A nanobody against a heavy-metal-associated domain

The binder covers a mostly helical patch of a heavy-metal-associated domain-containing protein from Sphingomonadaceae, where nonpolar side chains lie among acidic and basic ones. All structures and binding outcomes here are computed predictions, not laboratory measurements.

Target sequence: MMSRSIEGSTQSEETLSTMENGMETLDANMLLFSVKGMTCGSCAAHIERAVREVPGVVDVSVDRPTNQVRIKTSSDTGQADIFVRAIALAGYVAKRVAP

Starting nanobody: QVQLQESGGGLVQAGGSLRLSCAASGGTDSLFTMAWFRQAPGKAREFAAGIHIVLGRTDYEDSVKGRFTISRDNAKNTMYLQMNSLKPEDTAVYYCAASDRPTDHISREPDGYQYWGKGTQVTVSS

Folding the sequences together gives this model.
């Protein structure tokens, strides 16, 4: 049964680009935040949900061991405080980490 | 402190259009939601339209849905209300309101907003 093998090899899809985007740290449209109060098991999910709703967000990754949130945007800069407010909506305090 | 200034009101014939503006200044990076309320003579101040500054969501009172469009220019800290297909019953003073409450919904109640403009008169003649 050759056709049952709809494997990742036939797909150069969003899954791979999502992983690649999450591993690229020096993109000009990448913002990094340090977050206080990440003490619950669902903290990462709450933060990701709030940040993903902000217009222009391409990707968000929460690293619980370091309490950092990485945000990739579709346009450049100048509005880092909107993400501080988005993280505040999830119930957490964030500061931008130097680029 | 946050200050709000409305403009763009006036007299217009039924079926016409107006665009209201609300310029926000002072402490605007603390704001989460903004809204337009309106008050017709002899009536309570009522919600017309609202926008979530952070999440980009919008909400409309049923009687204006499809005719009014709320938007915001974040770079200018200015909210707009495009009012099309105006009717005499849209005649009211329109107030800009803003909230620094960190919530993900848009309140339809006046007590959900901490900052208010002085209002701009809209008069729609038949």

Numbering runs sequentially along each chain, with no antibody scheme. One helical stretch of the target supplies A50 and E53, followed by a loop carrying P55. Another supplies D81, I82, R85, A86, A88 and L89. Each candidate carries substitutions in the nanobody and is compared with the reference, the best design so far, which at first is the starting sequence.

What happens with V54I and L55I together in CDR2? The binder's V54 rests against target I82, R85, A86 and L89, and its L55 against target E53 and L89. The candidate is predicted to bind much worse, with no reliable placement on the target. Both positions stay hydrophobic, so shape may matter, though the two effects cannot be separated.

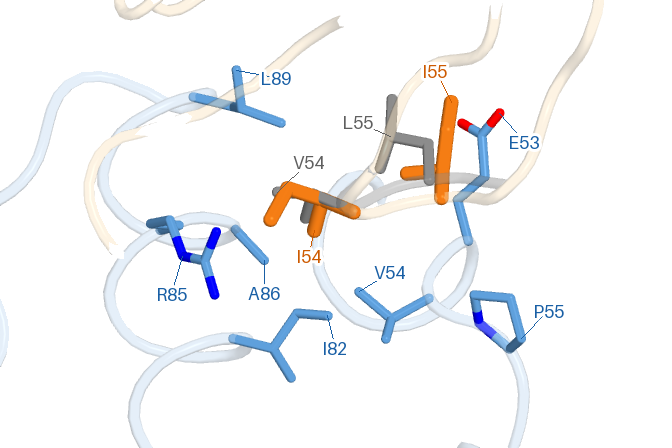
V54I and L55I overlaid on the reference pose near target E53, I82, R85, A86 and L89, with old side chains gray, new ones orange and target residues blue. The close-ups each come from a single predicted structure, whose polar contacts are dashed; the description keeps to bonds found in a majority of the models.

How does R101N fare in CDR3, where the arginine has no lasting contact with the target? It is predicted to diminish binding sharply, and the model of the complex becomes uncertain. The contacts do not explain this, though the arginine might support the loop's conformation.

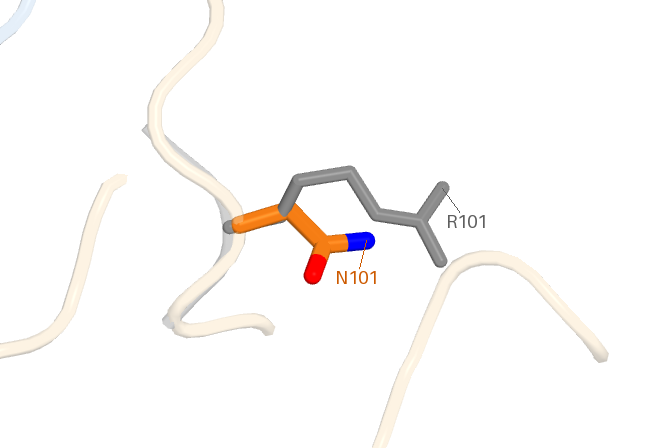
R101N overlaid on the reference pose, with no target residue close enough to draw.

What about R57H, at a CDR2 arginine that forms a salt bridge with target E53? Much worse binding is predicted, and no dependable pose emerges. Histidine is shorter and mostly uncharged at neutral pH, so it probably cannot sustain the pairing with the glutamate.

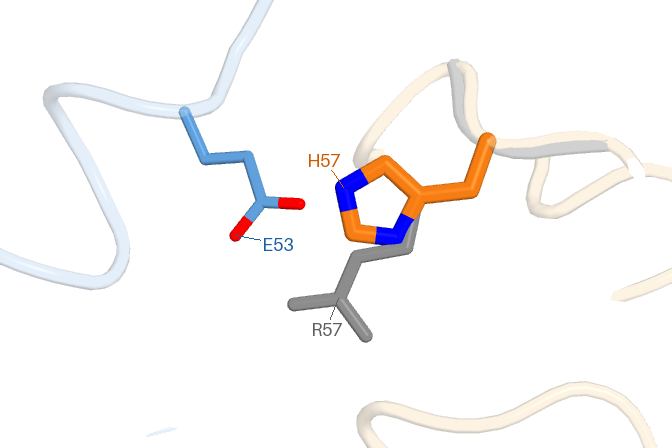
R57H overlaid on the reference pose beside target E53.

Suppose L31D is combined with L55H? In CDR1, L31 hydrogen-bonds through its backbone to target R85, while L55 lies against target E53 and L89. The pair is predicted to bind far worse and has no convincing pose. Polar side chains may suit this partly hydrophobic surface poorly, but either substitution could be responsible.

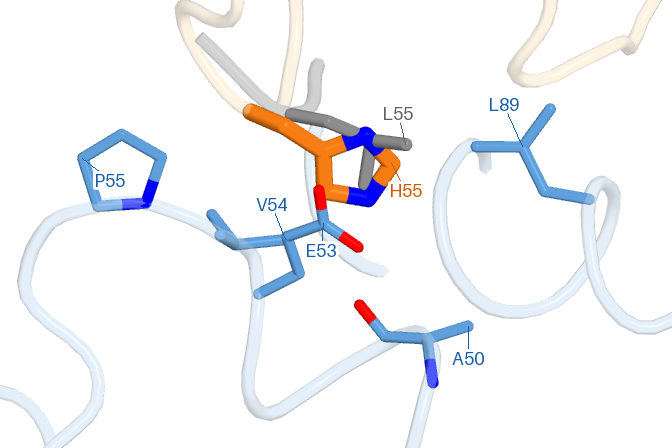
L55H overlaid on the reference pose near target A50, E53, P55 and L89.

What does V54L do alone, replacing the valine nestled against target I82, R85, A86 and L89? It is predicted to diminish binding greatly, leaving the nanobody's position unsettled. Leucine adds just one carbon and moves the branch point outward, which suggests a closely fitted site.

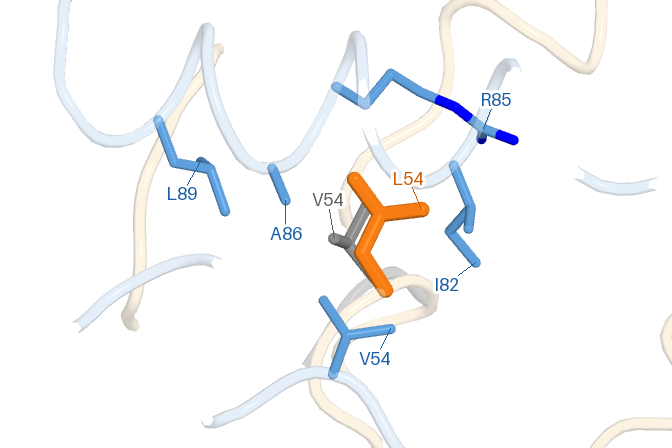
V54L overlaid on the reference pose among target I82, R85, A86 and L89.

And L31Y with F32Y in CDR1? L31 makes its backbone bond to target R85, and F32 leans on target R85 and L89. This candidate is predicted to bind much worse, without a trustworthy pose. Burying a hydroxyl at position 32 could be costly, as could a larger ring at 31.

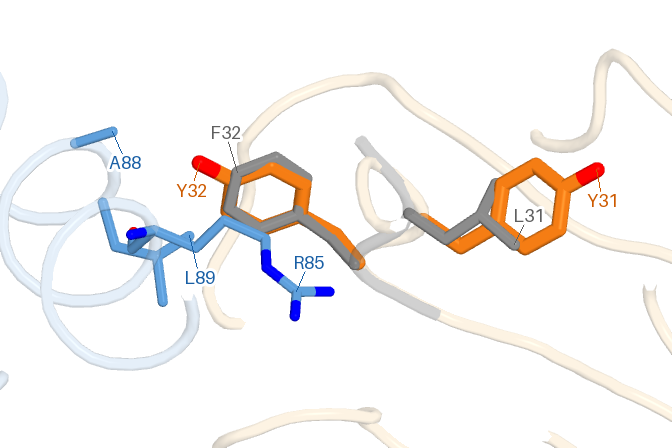
F32Y and L31Y overlaid on the reference pose near target R85, A88 and L89.

What follows from D29A with G56S? The binder's D29 sits near the like-charged target D81 and hydrogen-bonds through its backbone to target R85, while G56 only grazes target P55. Together they are predicted to diminish binding. A29 keeps the backbone bond and rests against D81, and S56 hydrogen-bonds to the backbone of target E53. These changes look favorable, so the contacts do not account for the loss. Giving up glycine's flexibility might.

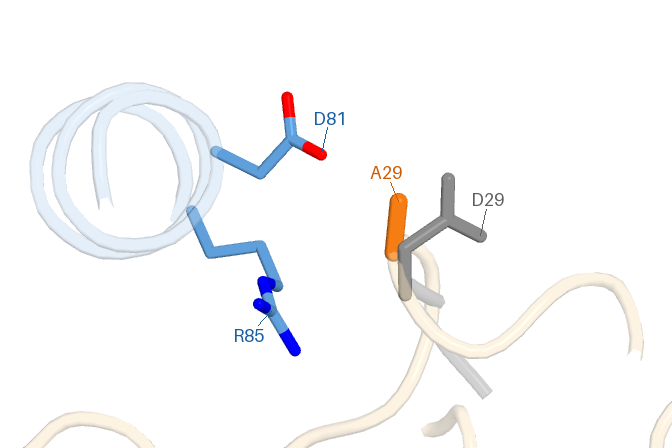
D29A beside target D81 and R85.

How does G56N do by itself, at that same glycine on the edge of target P55? It is predicted to bind worse. The asparagine now presses against the proline, but glycine can adopt backbone angles that are costly for other residues, and the CDR2 turn may depend on them.

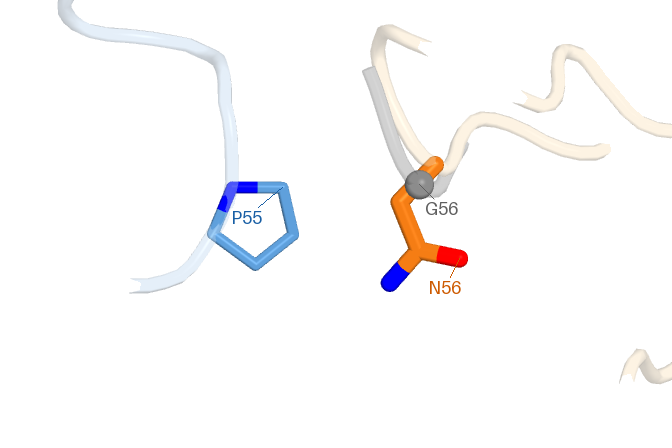
G56N beside target P55.

What if H52F accompanies L55K in CDR2? H52 brushes target L89, and L55 contacts both target E53 and L89. The prediction is for far worse binding, with no well-defined pose. Lysine might have paired with E53, but it is probably a poor partner for L89. The phenylalanine's share in the loss is unknown.

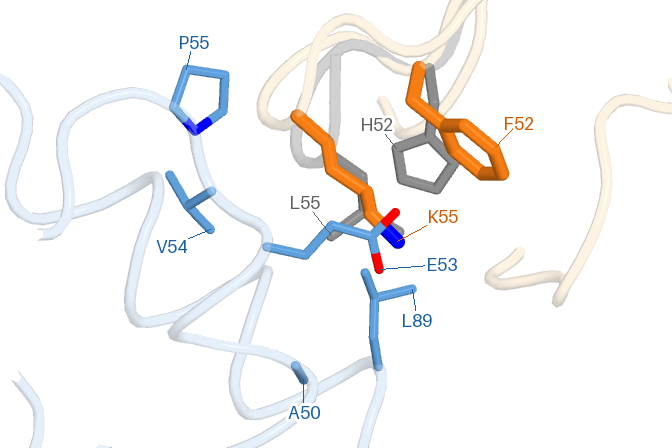
L55K and H52F overlaid on the reference pose near target A50, E53, P55 and L89.

Where does V54M lead, putting a flexible chain in place of the valine against target I82, R85, A86 and L89? It is predicted to diminish binding severely, and the complex cannot be modelled reliably. Isoleucine, leucine and methionine are all larger than valine, so lack of room is a reasonable inference.

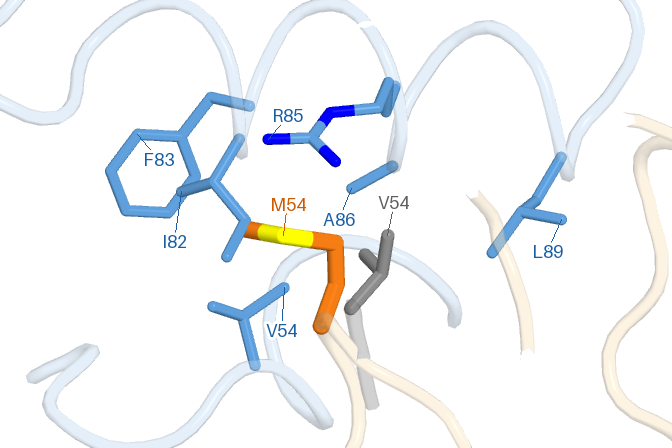
V54M overlaid on the reference pose among target I82, F83, R85, A86 and L89.

What comes of F32H with G56P? F32 lies against target R85 and L89, and G56 just reaches target P55. The candidate is predicted to bind much worse and finds no credible pose. Histidine makes the ring smaller and more polar, while proline constrains the backbone, and either could disturb the fit.

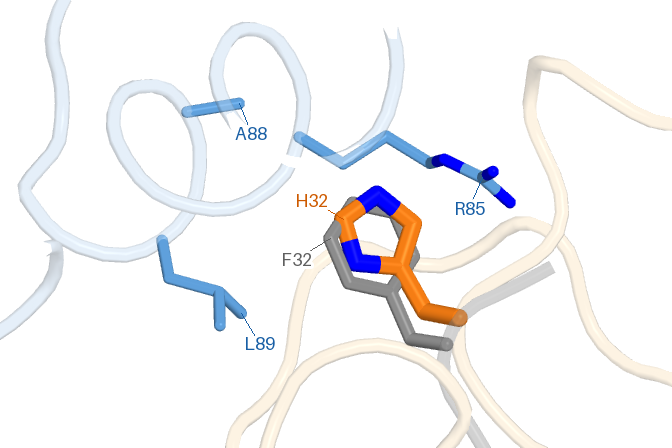
F32H near target R85, A88 and L89.

What about H105E and G112K, at CDR3 positions that make no stable contact with the target? They are predicted to boost binding, and this candidate becomes the reference. Neither new residue contacts the target steadily, although the binder's T28 gains a backbone hydrogen bond to target R85. The effect may be indirect, through loop conformation, and cannot be assigned to either substitution.

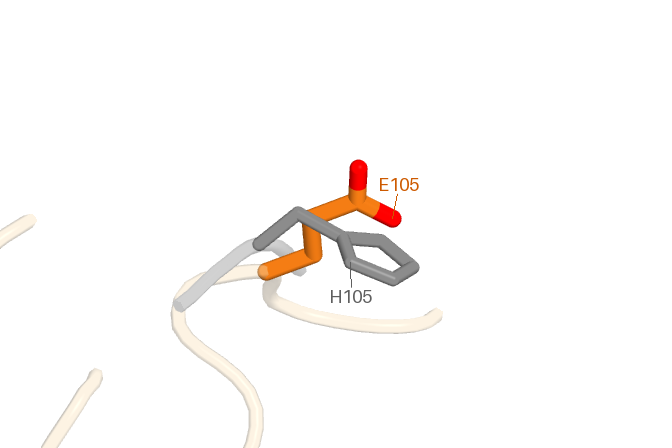
H105E, with no target residue close enough to draw.

How does P102I fare, where the CDR3 proline only skims target L89? It is predicted to bind better and is carried forward with H105E and G112K. The isoleucine settles against L89, and its branched side chain probably covers more of that nonpolar surface than proline's compact ring.

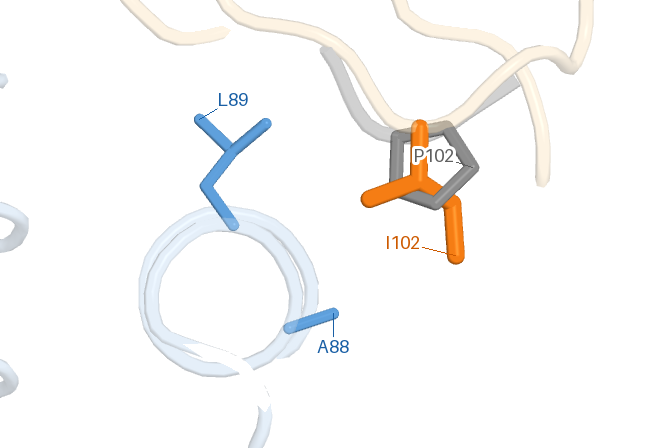
P102I beside target A88 and L89.

What does G56I do in this reference, where the glycine still makes slight contact with target P55? Much worse binding is predicted. The isoleucine does lie against the proline, but branching next to the backbone probably strains a turn suited to glycine.

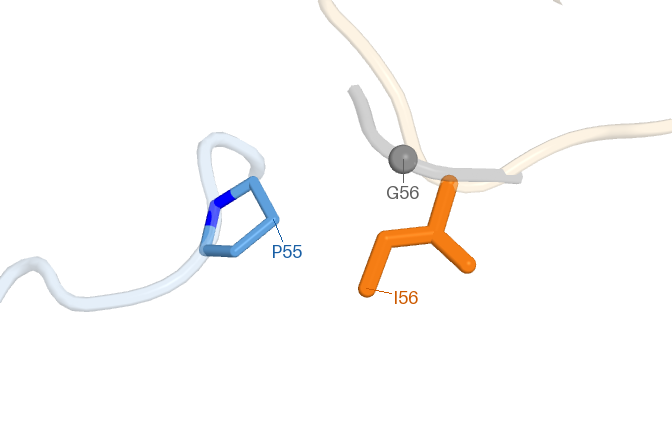
G56I beside target P55.

And G56Y, an aromatic ring at that same fringe of target P55? It is predicted to diminish binding greatly. The tyrosine rests on P55, and the binder's V54 regains contact with target I82. Every candidate replacing this glycine has lost ground, suggesting that backbone freedom or space matters more here than added contact.

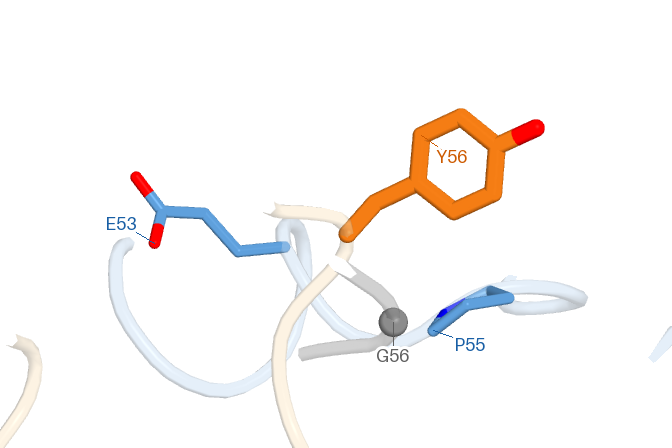
G56Y near target E53 and P55.

What happens with D104R and D111V in CDR3? D104 lightly touches target L89, and D111 has no persistent target contact. The pair is predicted to boost binding and becomes the reference. R104 forms a salt bridge with target E53 and lies along L89, while V111 makes no steady contact. Arginine suits this spot, offering a charged tip to the glutamate and a hydrocarbon stem to the leucine. That is a plausible explanation, but no candidate separates it from D111V.

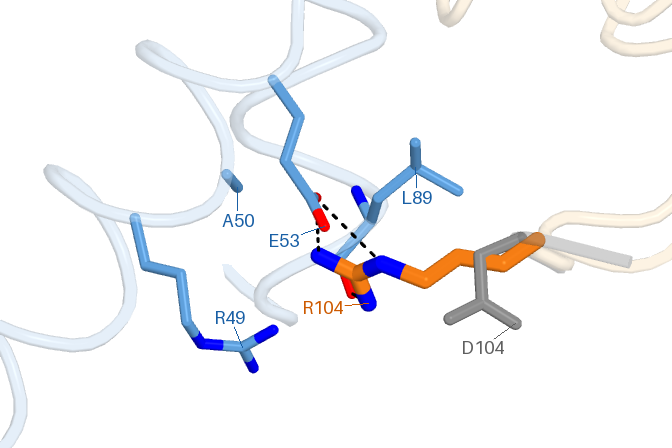
D104R near target R49, A50, E53 and L89.

The best design overall carries P102I, D104R, H105E, D111V and G112K, all in CDR3. It is predicted to bind far better than the starting nanobody, with a confidently modelled interface.

Final nanobody: QVQLQESGGGLVQAGGSLRLSCAASGGTDSLFTMAWFRQAPGKAREFAAGIHIVLGRTDYEDSVKGRFTISRDNAKNTMYLQMNSLKPEDTAVYYCAASDRITREISREPVKYQYWGKGTQVTVSS

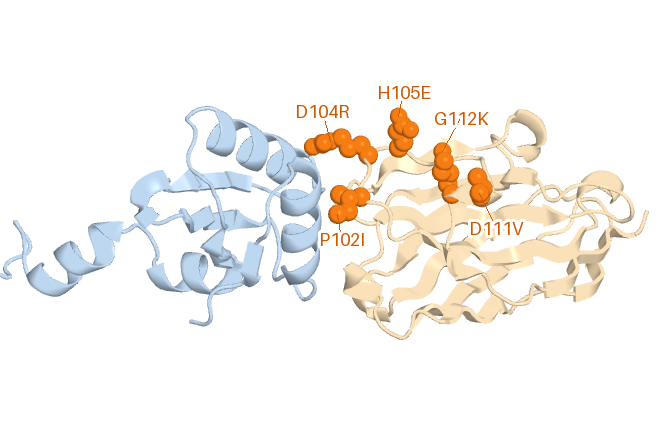
The whole final complex, with the target pale blue, the binder pale orange and side chains that differ from the start as orange spheres.

The predictions favor a binder that surrounds target L89 with well-fitted nonpolar side chains: phenylalanine at 32, a compact valine at 54, leucine at 55 and isoleucine at 102, which also reaches target A88. They favor positive charge facing target E53, supplied by the binder's R57 and R104. Target R85 is held by backbone hydrogen bonds from binder T28, D29 and L31, so the shape of CDR1 probably matters as well.

The predictions argue against enlarging binder V54, replacing G56, or trading R57 for histidine or R101 for asparagine. Substitutions at 31, 32 and 55 also look risky, though they were tried only in pairs. The modelled gains come from keeping CDR1 and CDR2 intact while adapting CDR3 to the surface around target L89 and E53.